Tuning a nanobody against a fungal NTF2-like protein

The target is an NTF2-like protein from the fungus Aureobasidium, and the sequence used here may be just one domain of it. The binding site combines loops and helical turns near its C-terminus with loop, helix and strand residues from earlier in the chain.

Target sequence: MTTSPSTHSFQDDQDFRRISWSWAKAYDTKDWALLRSICAPTVQWLYNSLNAQFVDKQMTIDEYVEEMSAMTGLGDPRLSTQHLLGAVVFEEVVFNGQCYIVGDWQAQASHRRILANGEVRVWDGFSYVRHYYARDVNHKWQLAGVQPHTVLISDGHPGLVLGKFD

The binder is a nanobody of 112 residues, which starts as: EVQLVESGGGLVQAGGSLRLSCVASGIKLDDKFLAWYRQPPGNERDWVATIYKSYTEYADSVKGRFTVSRDNAKNTLYLQMNSLEPEDTATYYCWDILARIWGQGTLVTVSS

Predicted complex (target, then binder):
């Protein structure tokens, strides 16, 4: 009887909250060891719904950490961010034939890049973000996907802050 | 499948010029943030230039010598390189910043 266990316990919800807090902390403090520690071996990076110029990707954890930690990603110390997560609803979702628990979080992502000449470039987004959770073989919950969606307010542009300038 | 393919590299004498091209397939380059990067032998990739609509920006080392442009009808990004110097020797890549897609690169060798 596997259909009933599609639900998750209150304790599972606490695990999801810890995982998603760790994701935001890892991004904002550039703690890539922390990011690696919470992720499944494969992560769905589903950013097309945030901005059509992004391309959805399935990445290994090594690829995901490399992308996020690069100077063309979030690795440049002159790029400061805060990924603030708010209220959340948890639900079961099937994606590409795989069952996940998804936390659909209210989100505010703030970005500031300080150029060598002192100019500050901005990209802020007010949206929702889905975090996909899956169990490993030892029944430990892991982050398996990130999907920002439903942009409510956007200031600046991701191209102004991502990548290397000067 | 989304691909970026660079061409136009080669051997050139110091003081010479080259024009690099980057042709996209599977995506339209219209109004995207696009960049040229270069990787000198044994070094990391360095930013060269960025273009977005009419906005352009250049690394200090290439200002006044390099010009980035695009032809939306041909879905092609260009880098015009003038007054080339031996330190410009590198593999040059185009980069779709948001798609996070690199081309294969084109080698430019500037001999003294």
């Amino acid at each position: 009887m596997t259909t009933s266990p599609s639900t998750h316990s209150f304790q599972d919800d606490q695990d999801f909250r810890r995982i998603s807090w760790s994701w935001a902390k890892a991004y904002d403090t550039k703690d890539w060891a922390l990011l690696r520690s919470i992720c499944a071996p494969t992560v769905q990076w589903l950013y097309n719904s945030l901005n059509a110029q992004f391309v959805d990707k399935q990445m290994t954890i090594d690829e995901y950490v490399e992308e996020m930690s690069a100077m063309t990603g979030l690795g440049d110390p002159r790029l400061s961010t805060q990924h603030l997560l708010g209220a959340v609803v948890f639900e079961e979702v099937v994606f590409n034939g795989q069952c996940y628990i998804v936390g659909d979080w209210q989100a505010q992502a703030s970005h500031r890049r300080i150029l060598a000449n002192g100019e500050v470039r901005v990209w802020d987004g007010f949206s929702y973000v889905r975090h996909y959770y899956a169990r490993d073989v030892n029944h430990k919950w892991q982050l398996a996907g990130v999907q920002p969606h439903t942009v409510l307010i956007s200031d600046g542009h991701p191209g102004l802050v991502l990548g290397k300038f000067d | 499948e989304v691909q970026l393919v660079e061409s136009g590299g080669g051997l050139v004498q110091a003081g010479g010029s080259l024009r690099l091209s980057c042709v996209a397939s599977g995506i339209k380059l219209d109004d995207k943030f696009l960049a040229w990067y270069r990787q000198p032998p044994g070094n990391e990739r360095d930013w060269v230039a960025t273009i977005y609509k009419s906005y352009t920006e250049y690394a200090d080392s290439v200002k006044g010598r390099f010009t980035v442009s695009r032809d939306n009808a041909k879905n092609t990004l260009y880098l015009q390189m003038n007054s080339l110097e031996p330190e410009d020797t590198a593999t040059y890549y185009c980069w779709d910043i948001l798609a996070r897609i690199w081309g294969q690169g084109t080698l430019v060798t500037v001999s003294s």

Residues are numbered sequentially along each chain, not by an antibody scheme. Every structure and every shift in binding here comes from computation, with nothing measured at the bench.

In the starting model, the nanobody's CDR3 loop lays L98 against target Q53, F54, H157 and P158, while R100 forms a salt bridge with target E67. F33 in CDR1 rests on target H157, G159 and L160, CDR2 reaches target R121, and framework residue W47 lies along the target's tail, K164 to D166. A script chooses the substitutions, and each variant is built on and compared with the best design so far, called the parent.

The first variant is L98T+R100Y, both in CDR3. L98 has the packing just described, and R100 supplements its salt bridge with hydrogen bonds to target K57, E67 and T72. Predicted binding is reduced, and the model cannot place the nanobody with confidence. Shrinking a hydrophobic side chain and removing a paired charge could each be costly, and their effects cannot be separated here.

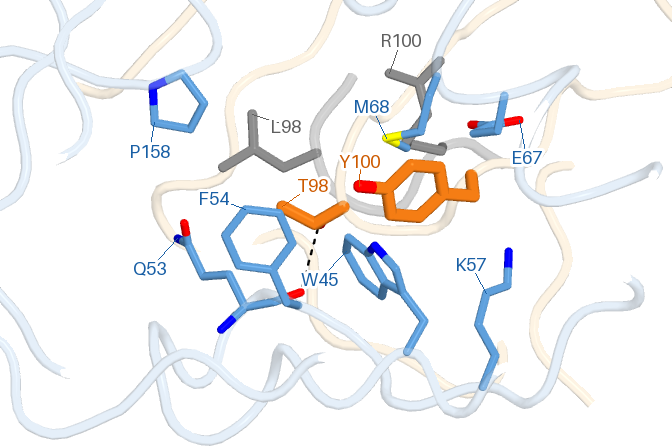
L98T+R100Y near target Q53, F54, E67 and P158, with old side chains in gray, new ones in orange and target residues in blue. These views use one predicted model apiece and draw its polar contacts as dashes; the text follows the consensus of the predictions, so the two can differ.

D31T+R100K changes a CDR1 aspartate that only grazes target Q53, along with the arginine paired with target E67. The predicted effect is negative, again without a reliable pose. Lysine keeps the charge but lacks arginine's broad, flat hydrogen-bonding group, so charge alone may be insufficient, although D31T could also be responsible.

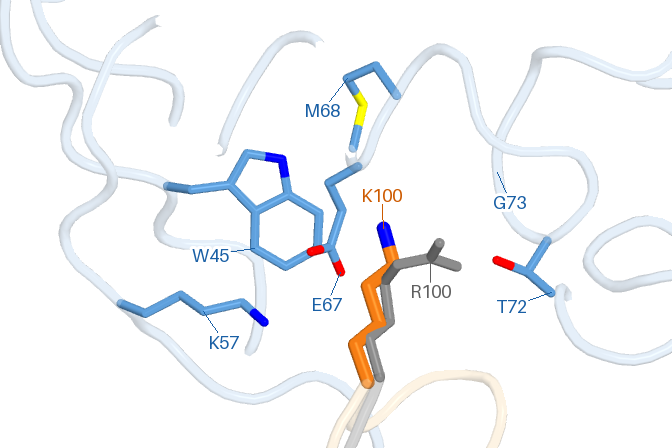
R100K among target K57, E67, T72 and G73.

In Y55L+R100S, the same arginine is replaced together with a CDR2 tyrosine that hydrogen bonds to target R121. Predicted binding drops, and no dependable arrangement emerges. Serine is probably too short to reach target E67, and leucine has no hydroxyl to offer R121.

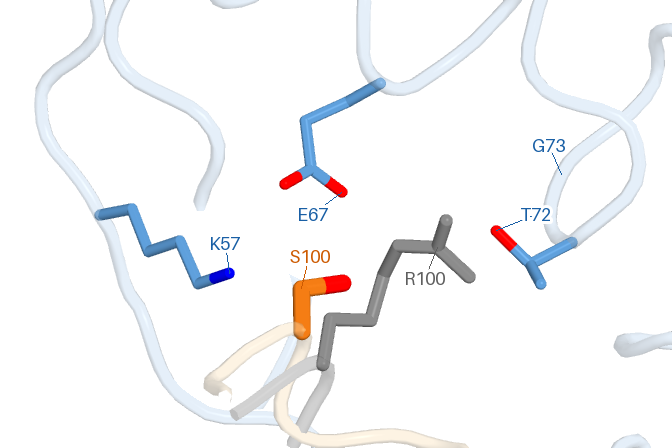
R100S laid onto the parent's pose, beside target K57, E67, T72 and G73.

Y52Q+I101F alters Y52, which leans on target H157, and I101, which just brushes target V55. The predicted effect is negative, so the starting design remains the parent. With the pose uncertain there are no new contacts to read, but losing a ring against the histidine or crowding CDR3 might account for it.

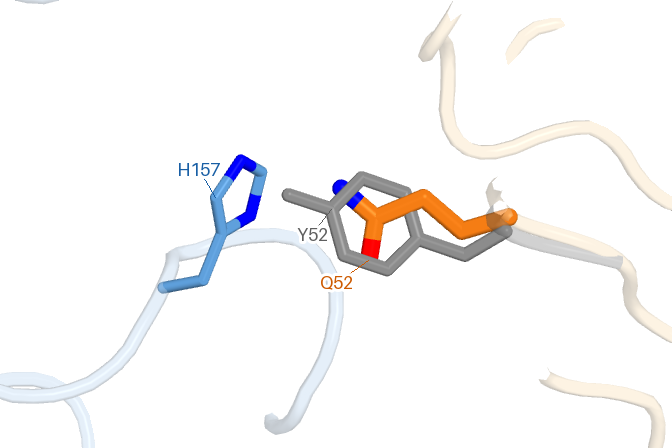
Y52Q overlaid on the parent's pose, next to target H157.

Y55W on its own replaces the tyrosine bonded to target R121 with a larger aromatic. Predicted binding is improved, and this variant becomes the parent. The tryptophan gives up the hydrogen bond and hardly reaches R121, so the contacts do not explain the gain.

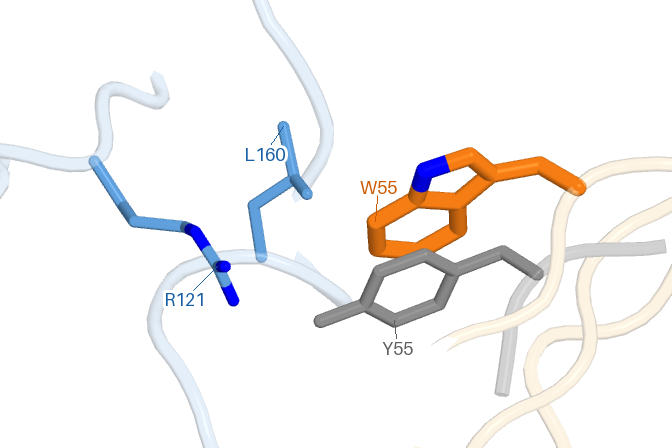
Y55W with target R121 and L160.

K32R+I97V makes two conservative substitutions. K32 in CDR1 rests against target Q53, and I97 in CDR3 against target L162. The predicted effect is strongly positive, and both are carried forward. R32 keeps the packing and adds a hydrogen bond to the backbone of Q53, while V97 touches target G163 as well as L162. Binder A99 loses its backbone hydrogen bond to Q53. Arginine's reach and hydrogen-bond donors plausibly suit an exposed loop backbone, and the smaller valine may let CDR3 settle closer, but neither can be credited alone.

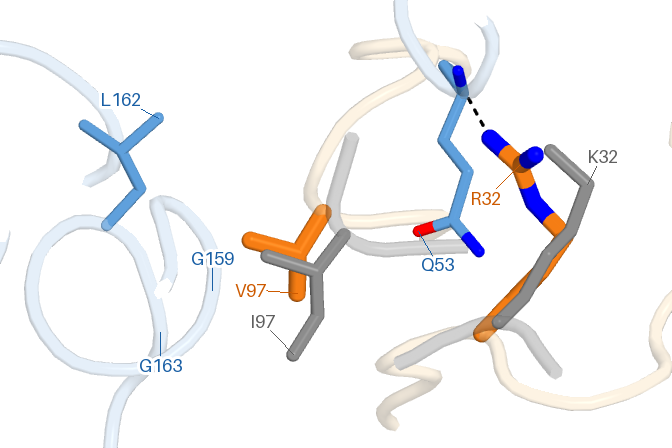
K32R+I97V with target Q53, G159, L162 and G163.

Next comes D30Y+A99G. D30 has no lasting contact with the target, whereas A99 now touches target V55 and hydrogen bonds through its backbone to target K57. Predicted binding is greatly reduced. Y30 finds no steady partner either, and G99 trades the alanine's contacts for a backbone hydrogen bond with target Q53. Glycine removes a packing methyl group and may loosen the loop, though an indirect cost from Y30 is also possible.

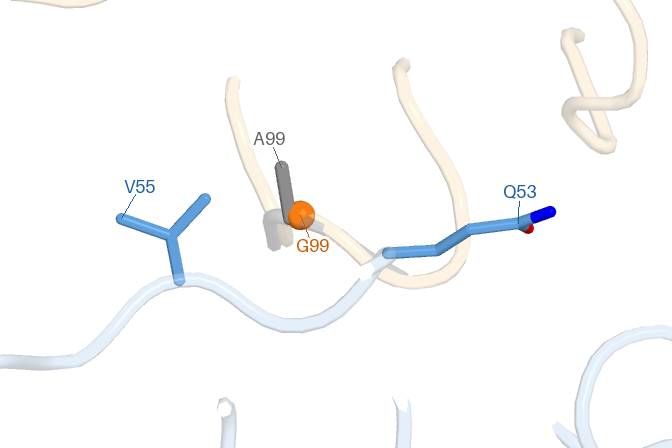
A99G near target Q53 and V55.

R32F+A99G combines that same alanine substitution with a change to the arginine that holds the backbone of target Q53. The predicted effect is negative. F32 lies against Q53 without a hydrogen bond, and G99 again bonds to its backbone. Elsewhere on the binder, F33 and D96 gain hydrogen bonds to Q53 as D31 loses its own, L98 takes over from V97 against target L162, and W95 leaves target T72. The new contacts apparently fail to make up for the old.

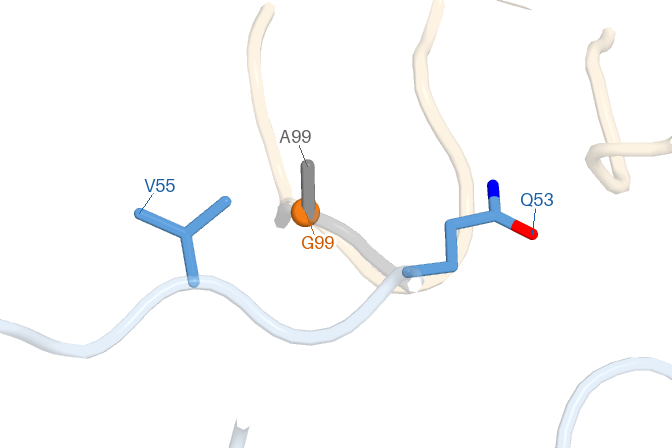
A99G, from the R32F+A99G variant, with target Q53 and V55.

R32A+E57Y swaps the arginine at target Q53 for alanine and puts tyrosine at E57, a CDR2 residue that sits against target F165 in this parent. Predicted binding falls sharply, and the model offers no trustworthy pose. Alanine cannot reproduce the arginine's side-chain hydrogen bond, which is a possible cause, but this pair alone cannot assign blame.

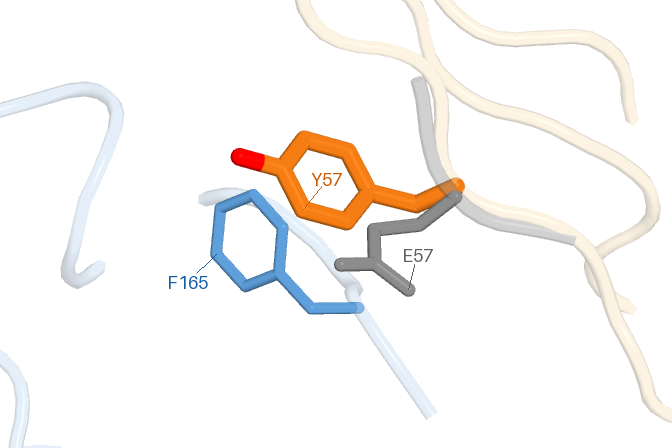
E57Y laid onto the parent's pose, beside target F165.

R32W changes only the arginine, with its packing and hydrogen bond at target Q53. The predicted effect is strongly negative. Tryptophan still touches Q53, but the hydrogen bond is gone. As a single substitution, this is cleaner evidence that position 32 benefits from a well-placed polar group and that bulk is no replacement.

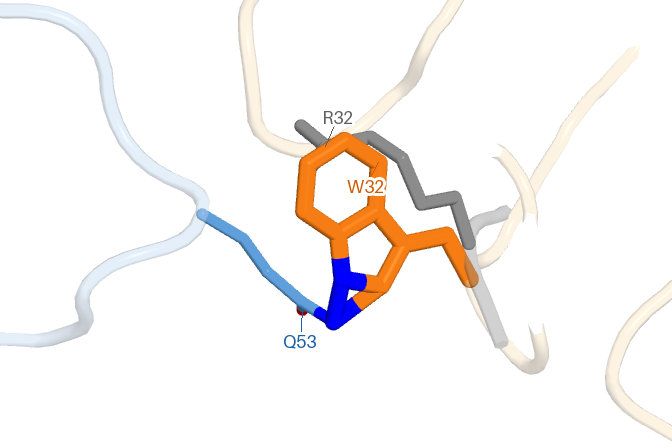
R32W next to target Q53.

W95S replaces a tryptophan at the start of CDR3 that lies against target T72. Predicted binding is much reduced. Serine makes no steady contact, binder Y37 also leaves T72, and binder D31 and R32 lose their hydrogen bonds to target Q53. Binder F33, Y52 and W55 pick up contacts with target Q53, H157 and R121, respectively. Such widespread changes suggest that the large ring helps seat its neighbors.

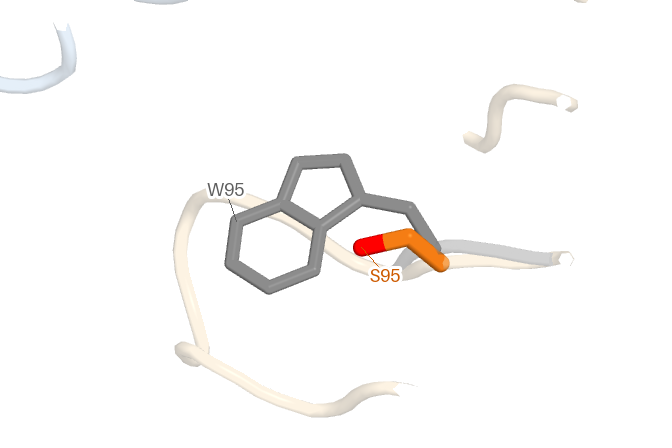
W95S, with the parent laid onto the variant's pose and no target residue close enough to draw.

In D31Y+V97L, the outgoing aspartate hydrogen bonds through its backbone to target Q53, and the valine fits against target L162 and G163. The predicted effect is large and negative, leaving the parent in place. Y31 retains the backbone bond, while L97 touches target G159 and L162 but no longer G163. Leucine may be too long for this spot, although the tyrosine could contribute to the loss.

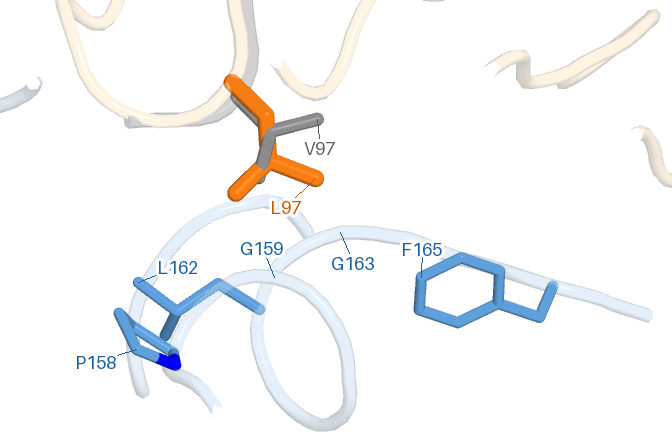
V97L among target P158, G159, L162, G163 and F165.

W55E+E57Y reworks CDR2, where W55 by now has no stable target contact and E57 rests on target F165. Predicted binding improves, and both substitutions enter the parent. E55 also stays clear of the target, while Y57 lies against F165 and hydrogen bonds to target R121. Binder D31 loses its backbone bond to target Q53. Tyrosine seems well matched here, with a ring for the phenylalanine and a hydroxyl for the arginine, though its share of the gain is not isolated. The result also makes R32A the likelier culprit in R32A+E57Y.

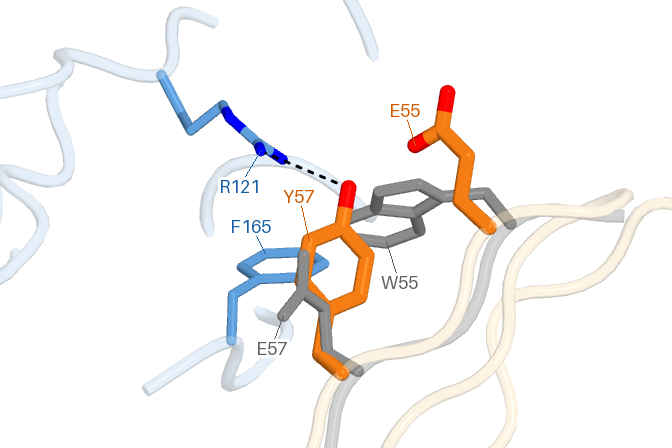
W55E+E57Y with target R121 and F165.

L98E puts a glutamate where leucine nestles against target Q53, F54 and P158. Predicted binding is greatly reduced, and the nanobody no longer has a well-defined position. The likely reason is that a carboxylate would have to shed water beside phenylalanine and proline, which offer no countercharge.

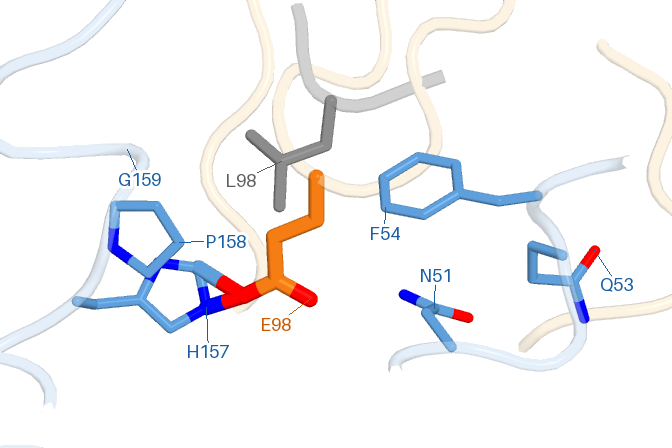
L98E among target Q53, F54, H157 and P158.

R32K+F33I returns the residue at target Q53 to lysine and replaces a ring that spans target H157, G159, L160 and F165. The predicted effect is strongly negative. K32 touches Q53 without the hydrogen bond, while I33 bonds to Q53 through its backbone and meets target P158 and G159. The nanobody shifts: its Y37 moves from target T72 to K164, its R45 also bonds to K164, and its W47 stops packing against K164 and D166. Losing either the arginine's bond or the ring's broad coverage could explain the decline.

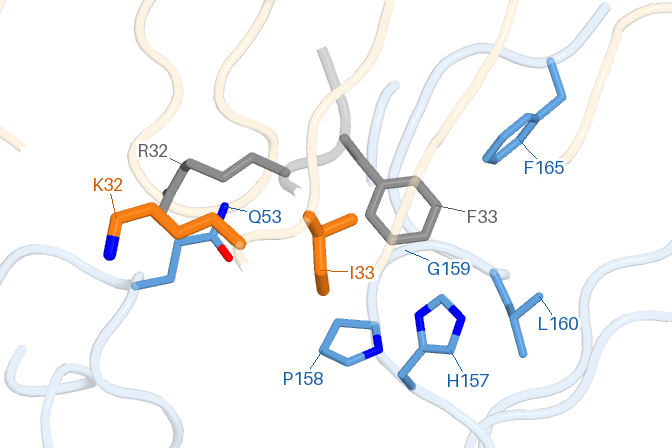
R32K+F33I with target Q53, H157 to L160, and F165.

W95S is now made on the parent carrying E55 and Y57, where the tryptophan still meets target T72. Predicted binding drops steeply, and the parent stands. Serine again has no steady partner, and the pose moves. Binder R45 and D46 engage target K164, and binder F33 gains a backbone bond to target Q53 but leaves F165. As before, binder R32 loses its hydrogen bond and Y37 loses target T72, which supports a bracing role for W95.

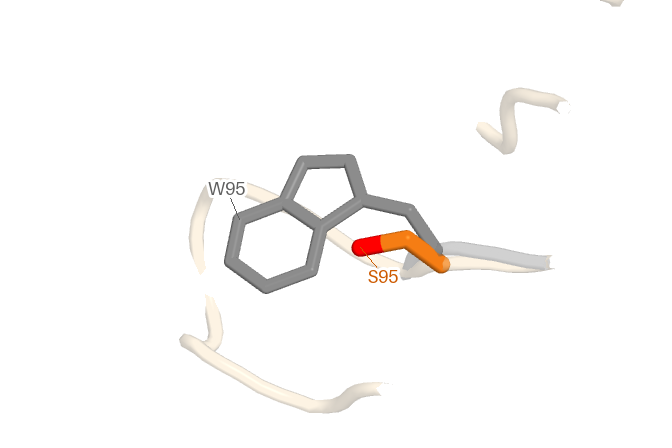
W95S in the newer background, with the parent laid onto the variant's pose and no target residue near enough to show.

The best design overall is the starting nanobody with K32R+Y55E+E57Y+I97V. Its predicted binding is greatly improved over the start, and its interface is modelled with confidence.

Final sequence: EVQLVESGGGLVQAGGSLRLSCVASGIKLDDRFLAWYRQPPGNERDWVATIYKSETYYADSVKGRFTVSRDNAKNTLYLQMNSLEPEDTATYYCWDVLARIWGQGTLVTVSS

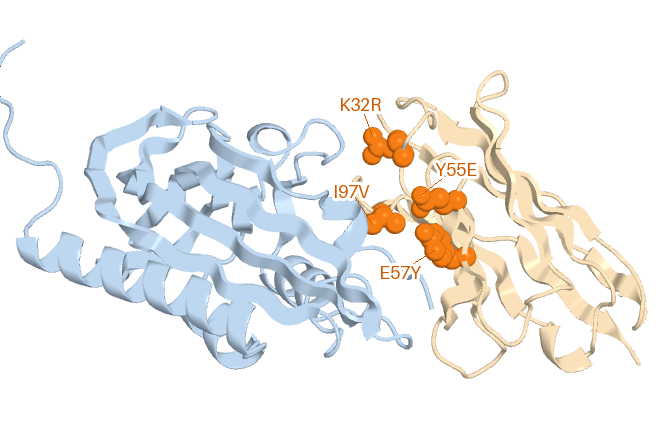
The whole final complex, with the target in pale blue, the nanobody in pale orange and side chains that differ from the start as orange spheres.

For this target, the predictions favor a hydrophobic center with well-fitted side chains: an aromatic at binder position 33 over target H157, G159, L160 and F165, leucine at 98 against target F54 and P158, and probably a compact valine at 97 beside target L162 and G163. Binder W95 joins Y37 and W102 around target T72, while binder W47 and T50 hold the target's tail, although of these only W95 was varied.

Around that center, they favor specific polar partners: arginine at 32 for the backbone of target Q53, arginine at 100 for target E67 and T72, and tyrosine at 57 for target R121 and F165. Positions 33, 57, 97 and 100 were changed only in pairs, so those preferences are less certain, and position 55 appears tolerant. The clearest things to avoid are a negative charge at 98, a small polar residue at 95 and a bulky aromatic at 32. Glycine at 99 and every replacement tried for R100 also appear only in variants with reduced predicted binding.